# Shaping a minibinder against a bacterial DUF7793 protein

The target is a bacterial DUF7793 domain-containing protein, or possibly one domain of it: MPVEHMVDEKTGIMRVRRWGEITTHDEEAALKRRNKDPLVVPNIPVIVDCREVDPPETTEVVQYIANQVTALAADLDCGPVAIVVSSDVEYGMARMYMALTHLKHPNTMVFRSNDNALKWLRKQIQKTYSNNPDS

The starting design is a 79-residue minibinder: MKELFYFLYKTLAEISKEFSEENEDNPEISKIFESFGKELKEILEKFEKGDISEEEGREKLIKAFSDVLEEFIEEKKKQ

A model of the two together, with the target as the first chain:
């Protein structure tokens, strides 16, 4: 399946891996599996790895954009979201998604480096704990 | 909402500038993103004049972005 998720129980971070050619059916099936996973808790921090997603053919760009927006909309119920891309096409897509969702989910960021994405994500998690002072 | 239109416009304009600068040694790609930036400005001007609604403006921005990605993918295939 070209979309998979896994929750790292040690860190509490959900990793979503996306690769290859991804259809609307693939996205729906992945969301059903994610919704049934009891480890996926509200406000879970997410890293979305899109480094191996295939670019669309030129005749499919509009549908590709619609599919990607739909897929990323599922992360609106999550905590901070880090999106990792390797291609210029995926970078532009992720930046456009970030702009379209900014008012509802401003805690989304796009990276070309997995290490930088994880560093940023851990910093966002630390900020959440800072808003809950020790008694 | 006007805030969503302006944020989308600003983000796409930043993408136009970044990709043009990253590809300054490739005139065909740099020209594609320069033309994209000019189109974004035209859409902004129509919106500010009231010639198009916020929804029409967002649709035009997304269309312009889709078109520039098609051109970019095609140009990369030639190289």
């Amino acid at each position: 399946m070209p979309v998979e998720h896994m929750v790292d129980e040690k860190t509490g971070i959900m990793r979503v891996r996306r690769w290859g050619e991804i259809t609307t059916h693939d996205e729906e099936a992945a969301l059903k599996r994610r919704n049934k996973d009891p480890l996926v808790v509200p406000n879970i921090p997410v890293i979305v790895d899109c480094r191996e997603v295939d670019p669309p053919e030129t005749t499919e760009v509009v549908q590709y954009i619609a599919n990607q927006v739909t897929a990323l909309a599922a992360d609106l119920d999550c905590g901070p979201v880090a999106i990792v891309v390797s291609s210029d096409v995926e970078y532009g897509m992720a930046r456009m998604y970030m702009a379209l969702t900014h008012l509802k989910h401003p805690n989304t960021m796009v990276f070309r480096s997995n290490d930088n994405a994880l560093k940023w994500l851990r910093k966002q998690i630390q900020k959440t704990y800072s808003n809950n002072p020790d008694s | 909402m006007k805030e969503l239109f302006y944020f989308l416009y600003k983000t796409l304009a930043e993408i136009s500038k970044e990709f043009s600068e990253e590809n300054e040694d490739n005139p065909e790609i740099s020209k594609i993103f320069e033309s994209f930036g000019k189109e974004l400005k035209e859409i902004l001007e129509k919106f500010e004049k009231g010639d198009i609604s916020e929804e029409e403006g967002r649709e035009k921005l997304i269309k312009a972005f889709s078109d520039v990605l098609e051109e970019f993918i095609e140009e990369k295939k030639k190289q």

The site is mostly helical. Binder helix 1 lies along a target stretch that runs from Asp88, Tyr91 and Arg95 to a largely nonpolar patch at Ala99, Leu100, His102 and Leu103. Binder helix 3 covers target Val89, Gly92, Met93 and Met96 and reaches the loop around target Thr58.

All structures and binding effects described here come from computational prediction, and none from laboratory measurement. Each step edits the template, meaning the best design so far, and its edits carry forward only if the variant becomes the new template.

## Aromatic residues at the edges of the site

Step 1 makes the edit Phe7→Ile in binder helix 1, where the phenylalanine rests against target Ala99 and His102. The edit is expected to enhance affinity and enters the template. Ile7 keeps the same partners, while helix 3 settles differently: binder Ile62 gains target Gln63 and Ala66, binder Ser66 gains target Thr59, and binder Ile73 leaves target Pro56 and Thr58. The smaller side chain may let the whole binder seat better.

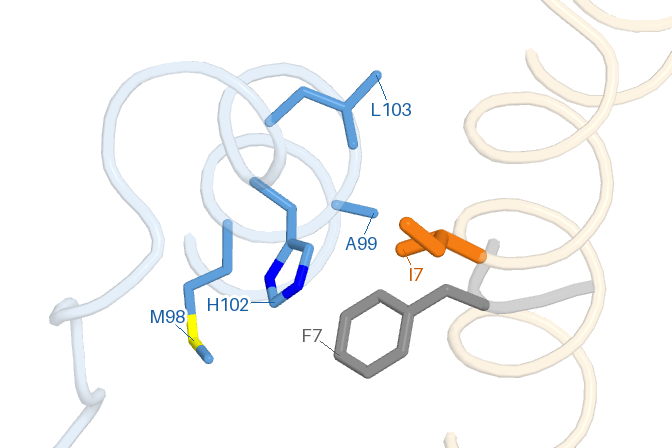
Phe7→Ile, with the old side chain in gray, the new one in orange, and target Met98, Ala99, His102 and Leu103 in blue. These views use one predicted model apiece and draw its polar contacts as dashes; only those that persist from model to model count as bonds in the text.

Step 2, Phe72→Val, changes a helix 3 residue that lies against target Asp88 and Val89. This is predicted to be deleterious, so Phe72 stays. Valine makes no lasting contact with the target, probably because it is too short to span the gap that the ring fills.

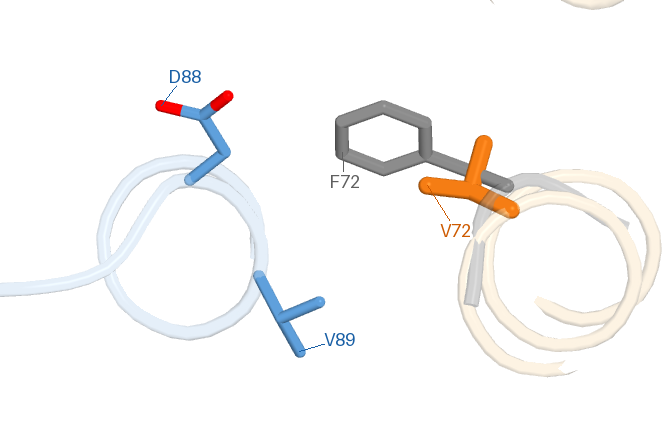
Phe72→Val beside target Asp88 and Val89.

## Helix 3 and the target's methionines

Step 3 pairs Lys63→Glu with Leu69→Gly. Binder Lys63 only grazes target Thr59 and Gln63, while Leu69 sits on target Met93. The pair is expected to reduce affinity sharply and is discarded. The variant cannot be placed reliably on the target. Glycine removes a nonpolar contact and tends to destabilize helices, which makes it a plausible cause, but the charge reversal could also contribute.

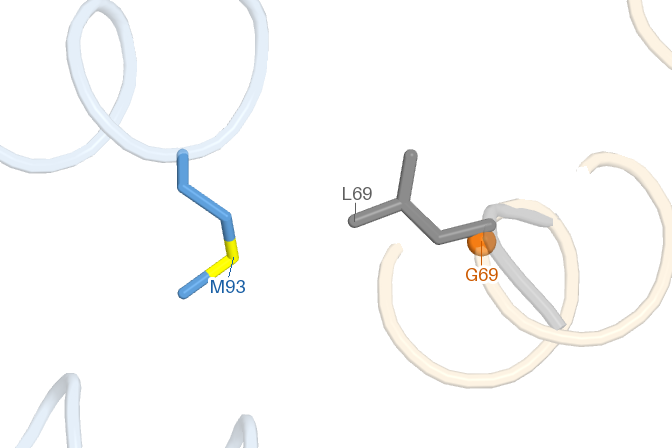
Leu69→Gly near target Met93, with the variant laid onto the earlier design's pose.

In step 4, Ile62→Asp replaces a side chain nestled among target Gln63, Ala66 and Met96. The prediction is strongly deleterious, and the template keeps isoleucine. No dependable binding arrangement emerges. A likely reason is that aspartate would have to shed water to occupy this spot, with no positive partner there to compensate.

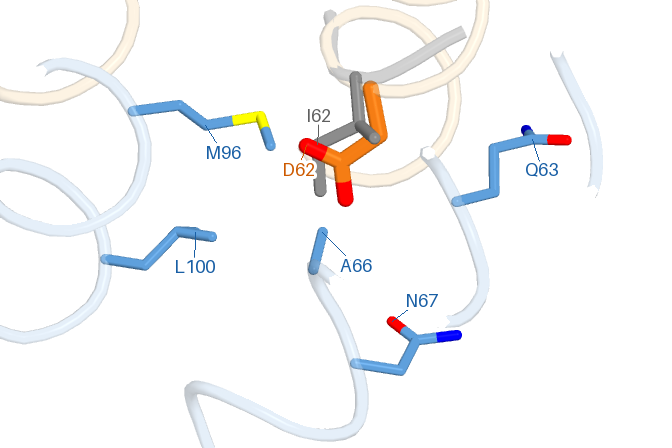
Ile62→Asp laid onto the earlier design's pose, with target Gln63, Ala66, Asn67, Met96 and Leu100.

Step 5 combines Phe65→His and Ser66→Phe. Binder Phe65 covers target Gly92, Met93 and Met96, and Ser66 touches target Thr59 and Val62. Together the edits are predicted to be beneficial, and both are kept. His65 stays against target Gly92 and Met96 and adds a hydrogen bond to the Gly92 backbone, while Phe66 meets both methionines. Having no side chain, glycine leaves its backbone accessible, which may suit a flat ring with a polar edge. The gain could come from that bond, the added nonpolar surface at position 66, or both.

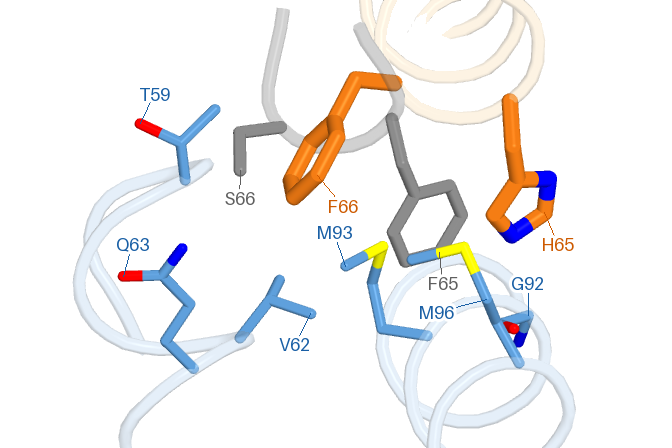
Phe65→His and Ser66→Phe with target Thr59, Val62, Gln63, Gly92, Met93 and Met96.

## Helix 1, from target Asp88 to Leu103

Step 6 tries Asn23→Tyr at a binder position with no regular target contact. It is expected to reduce affinity and is left out. Tyr23 does form a hydrogen bond to target Asp88, so the contacts do not explain the result. An added bond does not guarantee a better design.

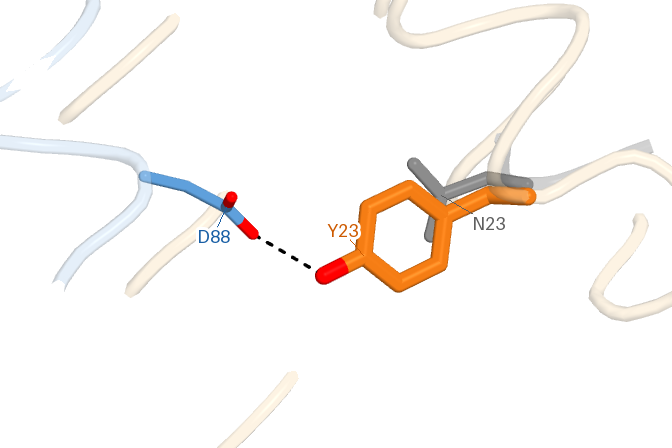
Asn23→Tyr beside target Asp88.

Step 7 brings together Leu4→Gln, Glu22→Lys and, in helix 3, Glu59→Asn. Binder Leu4 just brushes target Leu103, and Glu59 has no steady partner. Binder Glu22 forms a salt bridge with target Arg112 but lies near the similarly negative target Asp88. The set is expected to enhance affinity and becomes part of the template.

Lys22 reverses the electrostatic trade, pairing with target Asp88 while sitting near the positive Arg112. Binder Gln4, Glu3 and Ile7 now all lean on target Leu103, and binder Arg58 reaches target Leu100. Asn59 has no steady contact here, and binder Phe66 leaves the methionines. Either the new charge pairing or the closer fit around Leu103 could be responsible.

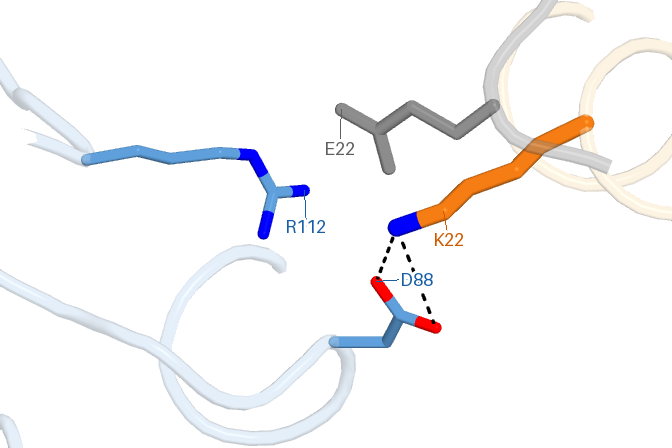
Glu22→Lys with target Asp88 and Arg112.

Step 8 is Phe19→Met, at a ring that presses against target Asp88 and Tyr91. A large reduction in affinity is expected, so the template is unchanged. The variant has no well-defined position on the target. Methionine is also nonpolar, which suggests that the rigid, flat shape of phenylalanine matters beside the tyrosine.

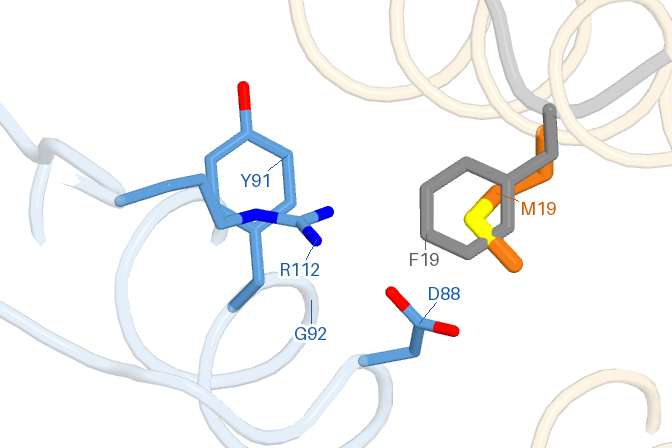
Phe19→Met with target Asp88, Tyr91, Gly92 and Arg112.

Step 9 makes the edit Glu18→Asp. The glutamate hydrogen-bonds to target Tyr91 and forms a salt bridge with target Arg95. Predicted to be strongly deleterious, the edit is dropped. Asp18 loses both interactions and pairs with target Arg112, and the binder shifts on the site. The charge is the same, so the likely problem is a side chain one carbon too short for its original partners.

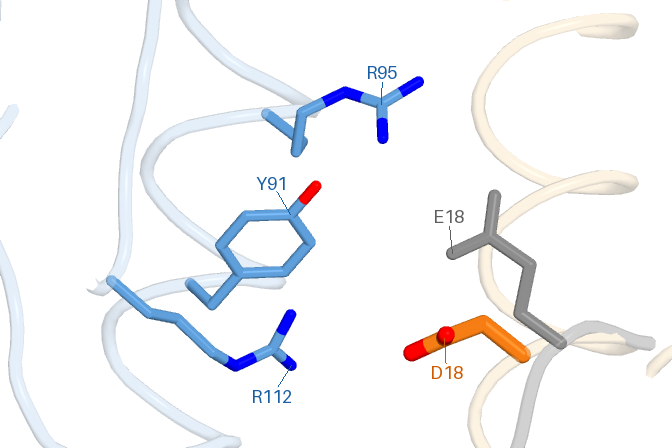
Glu18→Asp with target Tyr91, Arg95 and Arg112.

In step 10, Gln4→Asn alters a residue resting on target Leu103. Affinity is expected to fall markedly, and Gln4 remains. Asn4 hardly reaches the leucine, binder Glu3 and Ile7 lose it too, and binder Arg58 leaves target Leu100. The shorter amide appears to loosen this whole end of the interface, even though binder Phe66 regains the target's methionines.

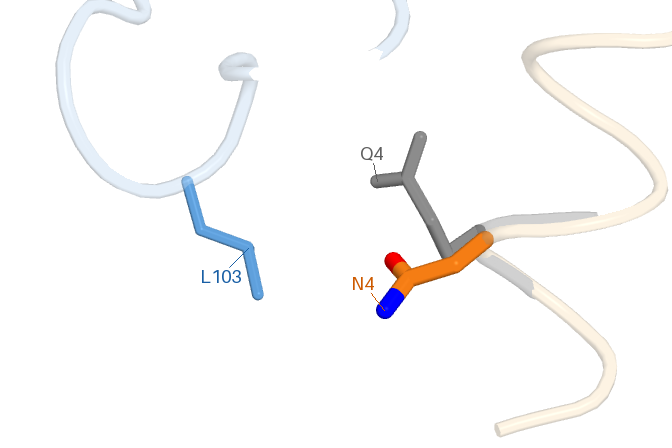
Gln4→Asn beside target Leu103, with the old binder laid onto the new pose.

Step 11 returns to the ring against target Asp88 and Tyr91 with Phe19→Asp. The edit is predicted to be highly deleterious and is not kept. No trustworthy complex results. Repulsion from Asp88 may play a part, but uncharged methionine also fares badly here, so loss of the ring is the simpler shared explanation.

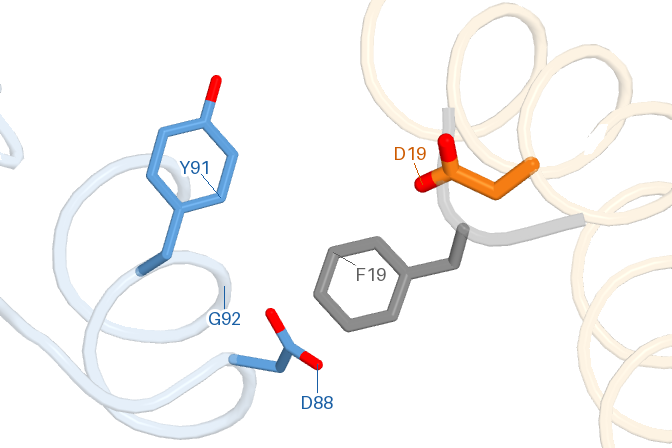
Phe19→Asp laid onto the earlier design's pose, with target Asp88, Tyr91 and Gly92.

Step 12, Glu3→Asp, changes another binder residue lying on target Leu103. It is expected to reduce affinity greatly, and the template retains Glu3. Asp3 has no stable target contact, and binder Phe66 moves from target Pro56 and Thr58 to the methionines. Glutamate's extra methylene group probably supplies the reach and nonpolar surface needed to touch a leucine.

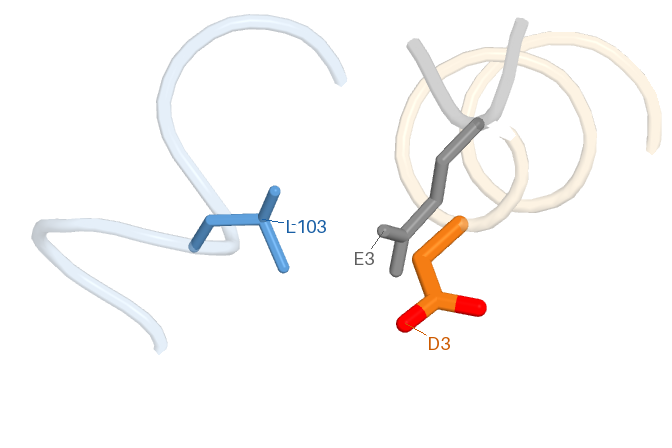
Glu3→Asp beside target Leu103.

## Both helices, around target Arg95 and Thr59

Step 13 combines Ile7→Met, Phe19→Gln and Glu70→Ala. Binder Ile7 contacts target Ala99, His102 and Leu103, Phe19 contacts target Asp88 and Tyr91, and Glu70 in helix 3 skims target Glu57. The combination is predicted to be strongly deleterious, and none of it is kept. Met7 holds only His102, Gln19 and Ala70 make just glancing contact, and binder His65 loses its hydrogen bond to the target backbone. The other edits at position 19 make the missing ring a suspect, though this step cannot isolate it.

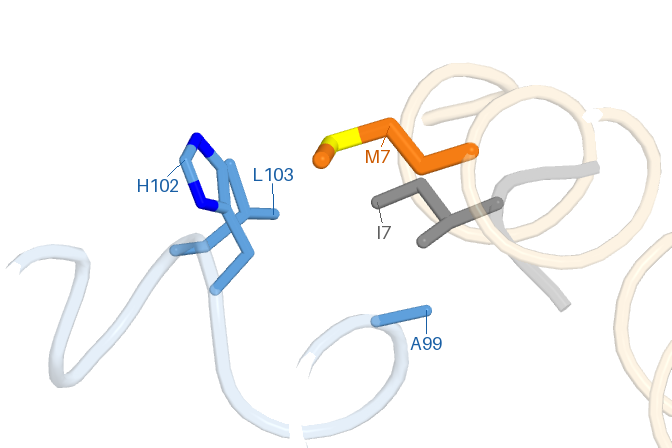
Ile7→Met with target Ala99, His102 and Leu103.

In step 14, Thr11→Asp replaces a helix 1 residue tucked against target Arg95 and Ala99. A steep reduction in affinity is expected, so Thr11 stays. Although a nearby arginine might seem to invite an acid, the variant finds no convincing placement. The position probably needs some nonpolar surface against Ala99 and the arginine's carbon chain, and aspartate offers little.

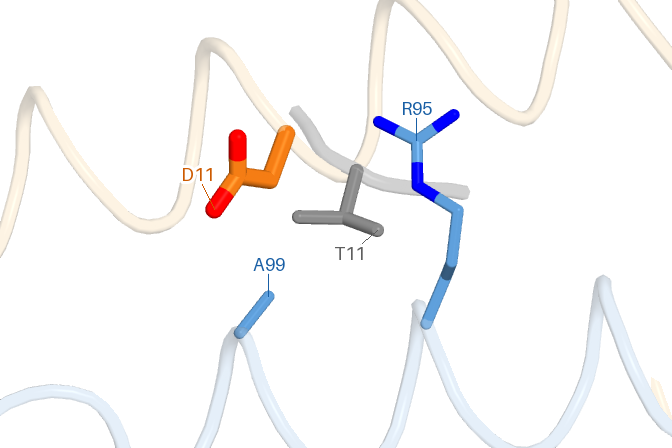
Thr11→Asp with target Arg95 and Ala99.

Step 15 makes the edit Asp67→Leu in helix 3, where the aspartate lightly brushes target Thr59. This is predicted to be beneficial and joins the template. Leu67 fits against Thr59, and binder Arg58 exchanges its contact with target Leu100 for a hydrogen bond to target Asn67. Threonine carries a methyl group, so a nonpolar neighbor may suit it better than a charged one here.

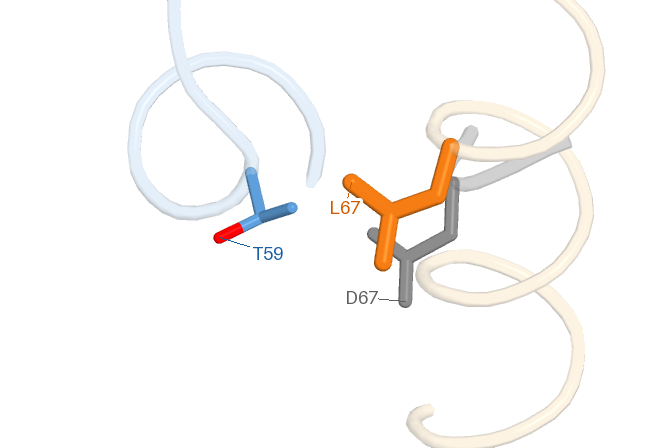
Asp67→Leu beside target Thr59.

Step 16 joins Ile15→Thr in helix 1 with Ile73→Lys and Glu75→His in helix 3. Ile15 lies on target Arg95, Ile73 lies on target Val89, and Glu75 has no consistent partner. The edits are expected to enhance affinity, and all carry forward. Thr15 only grazes target Gly92 and Arg95, Lys73 keeps Val89, and His75 still lacks a partner. Elsewhere, binder Phe19 gains target Gly92 and binder Arg58 regains target Leu100. A smaller residue at position 15 may let Phe19 settle closer, but the contacts single out no edit.

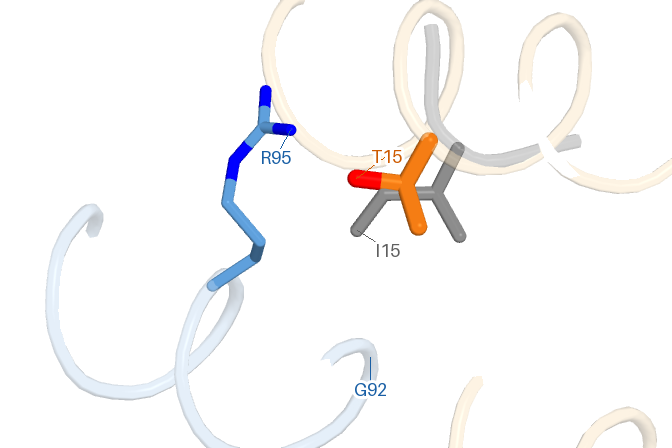
Ile15→Thr with target Gly92 and Arg95.

Step 17 tries Thr11→Lys at the position against target Arg95 and Ala99. The edit is predicted to be roughly neutral, and the template keeps threonine. Lys11 preserves both contacts and adds target Met98, while binder Thr15 gains a hydrogen bond to Arg95. Lysine's carbon chain may provide the surface that aspartate lacks, with repulsion from Arg95 offsetting the gains.

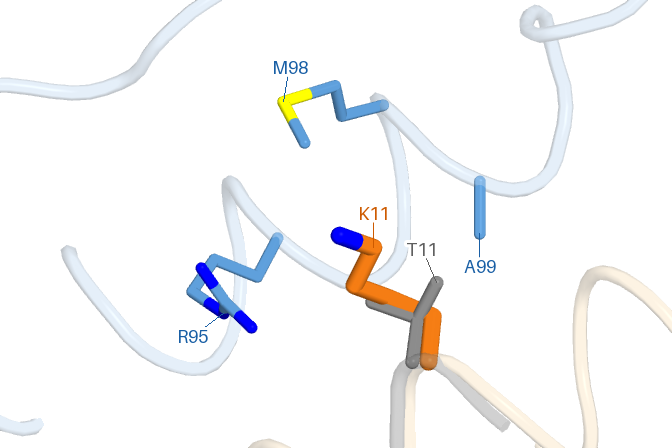
Thr11→Lys with target Arg95, Met98 and Ala99.

## The interface as a whole

The best design overall is the template from step 16: MKEQFYILYKTLAETSKEFSEKNEDNPEISKIFESFGKELKEILEKFEKGDISEEEGRNKLIKAHFLVLEEFKEHKKKQ

It carries Leu4→Gln, Phe7→Ile, Ile15→Thr, Glu22→Lys, Glu59→Asn, Phe65→His, Ser66→Phe, Asp67→Leu, Ile73→Lys and Glu75→His. Together these are expected to enhance affinity greatly over the start, and the interface is modelled with confidence.

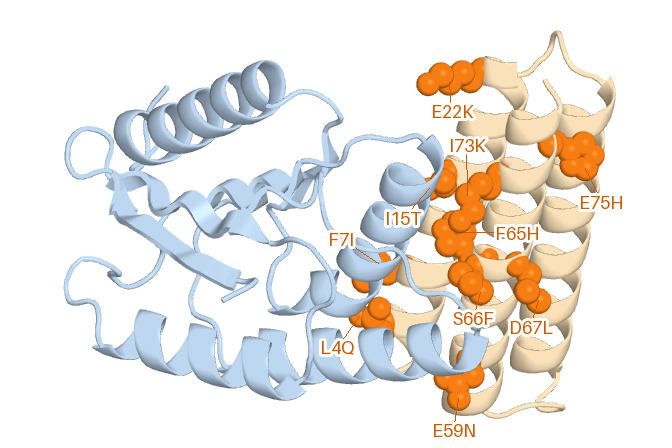
The final complex, with the target in pale blue, the binder in pale orange and side chains that differ from the start as orange spheres.

On binder helix 1, the predictions favor the ring of Phe19 against target Tyr91, and the full reach of Glu18 to target Tyr91 and Arg95, with binder Glu14 also pairing with that arginine. Around target Leu103 they favor Ile7 and the long polar side chains of Glu3 and Gln4. Binder position 11 accepts threonine or lysine, both of which offer some nonpolar surface.

On helix 3, they favor nonpolar residues: Ile62 against target Met96 and Leu100, Leu67 on target Thr59, and Phe72 over target Asp88 and Val89. The best design also places His65 at the target's Gly92 backbone, Phe66 between target Met93 and the Pro56 loop, and Leu69 on target Gly92 and Met93. These choices, like Lys22 opposite target Asp88, are tested only in combination.

The predictions disfavor aspartate at binder positions 11, 19 and 62, shorter side chains at 3, 4, 18 and 72, and tyrosine at 23. Even conservative swaps such as Glu18→Asp and Phe19→Met are predicted to be costly, so this target appears to need reach and shape matched as carefully as charge and polarity.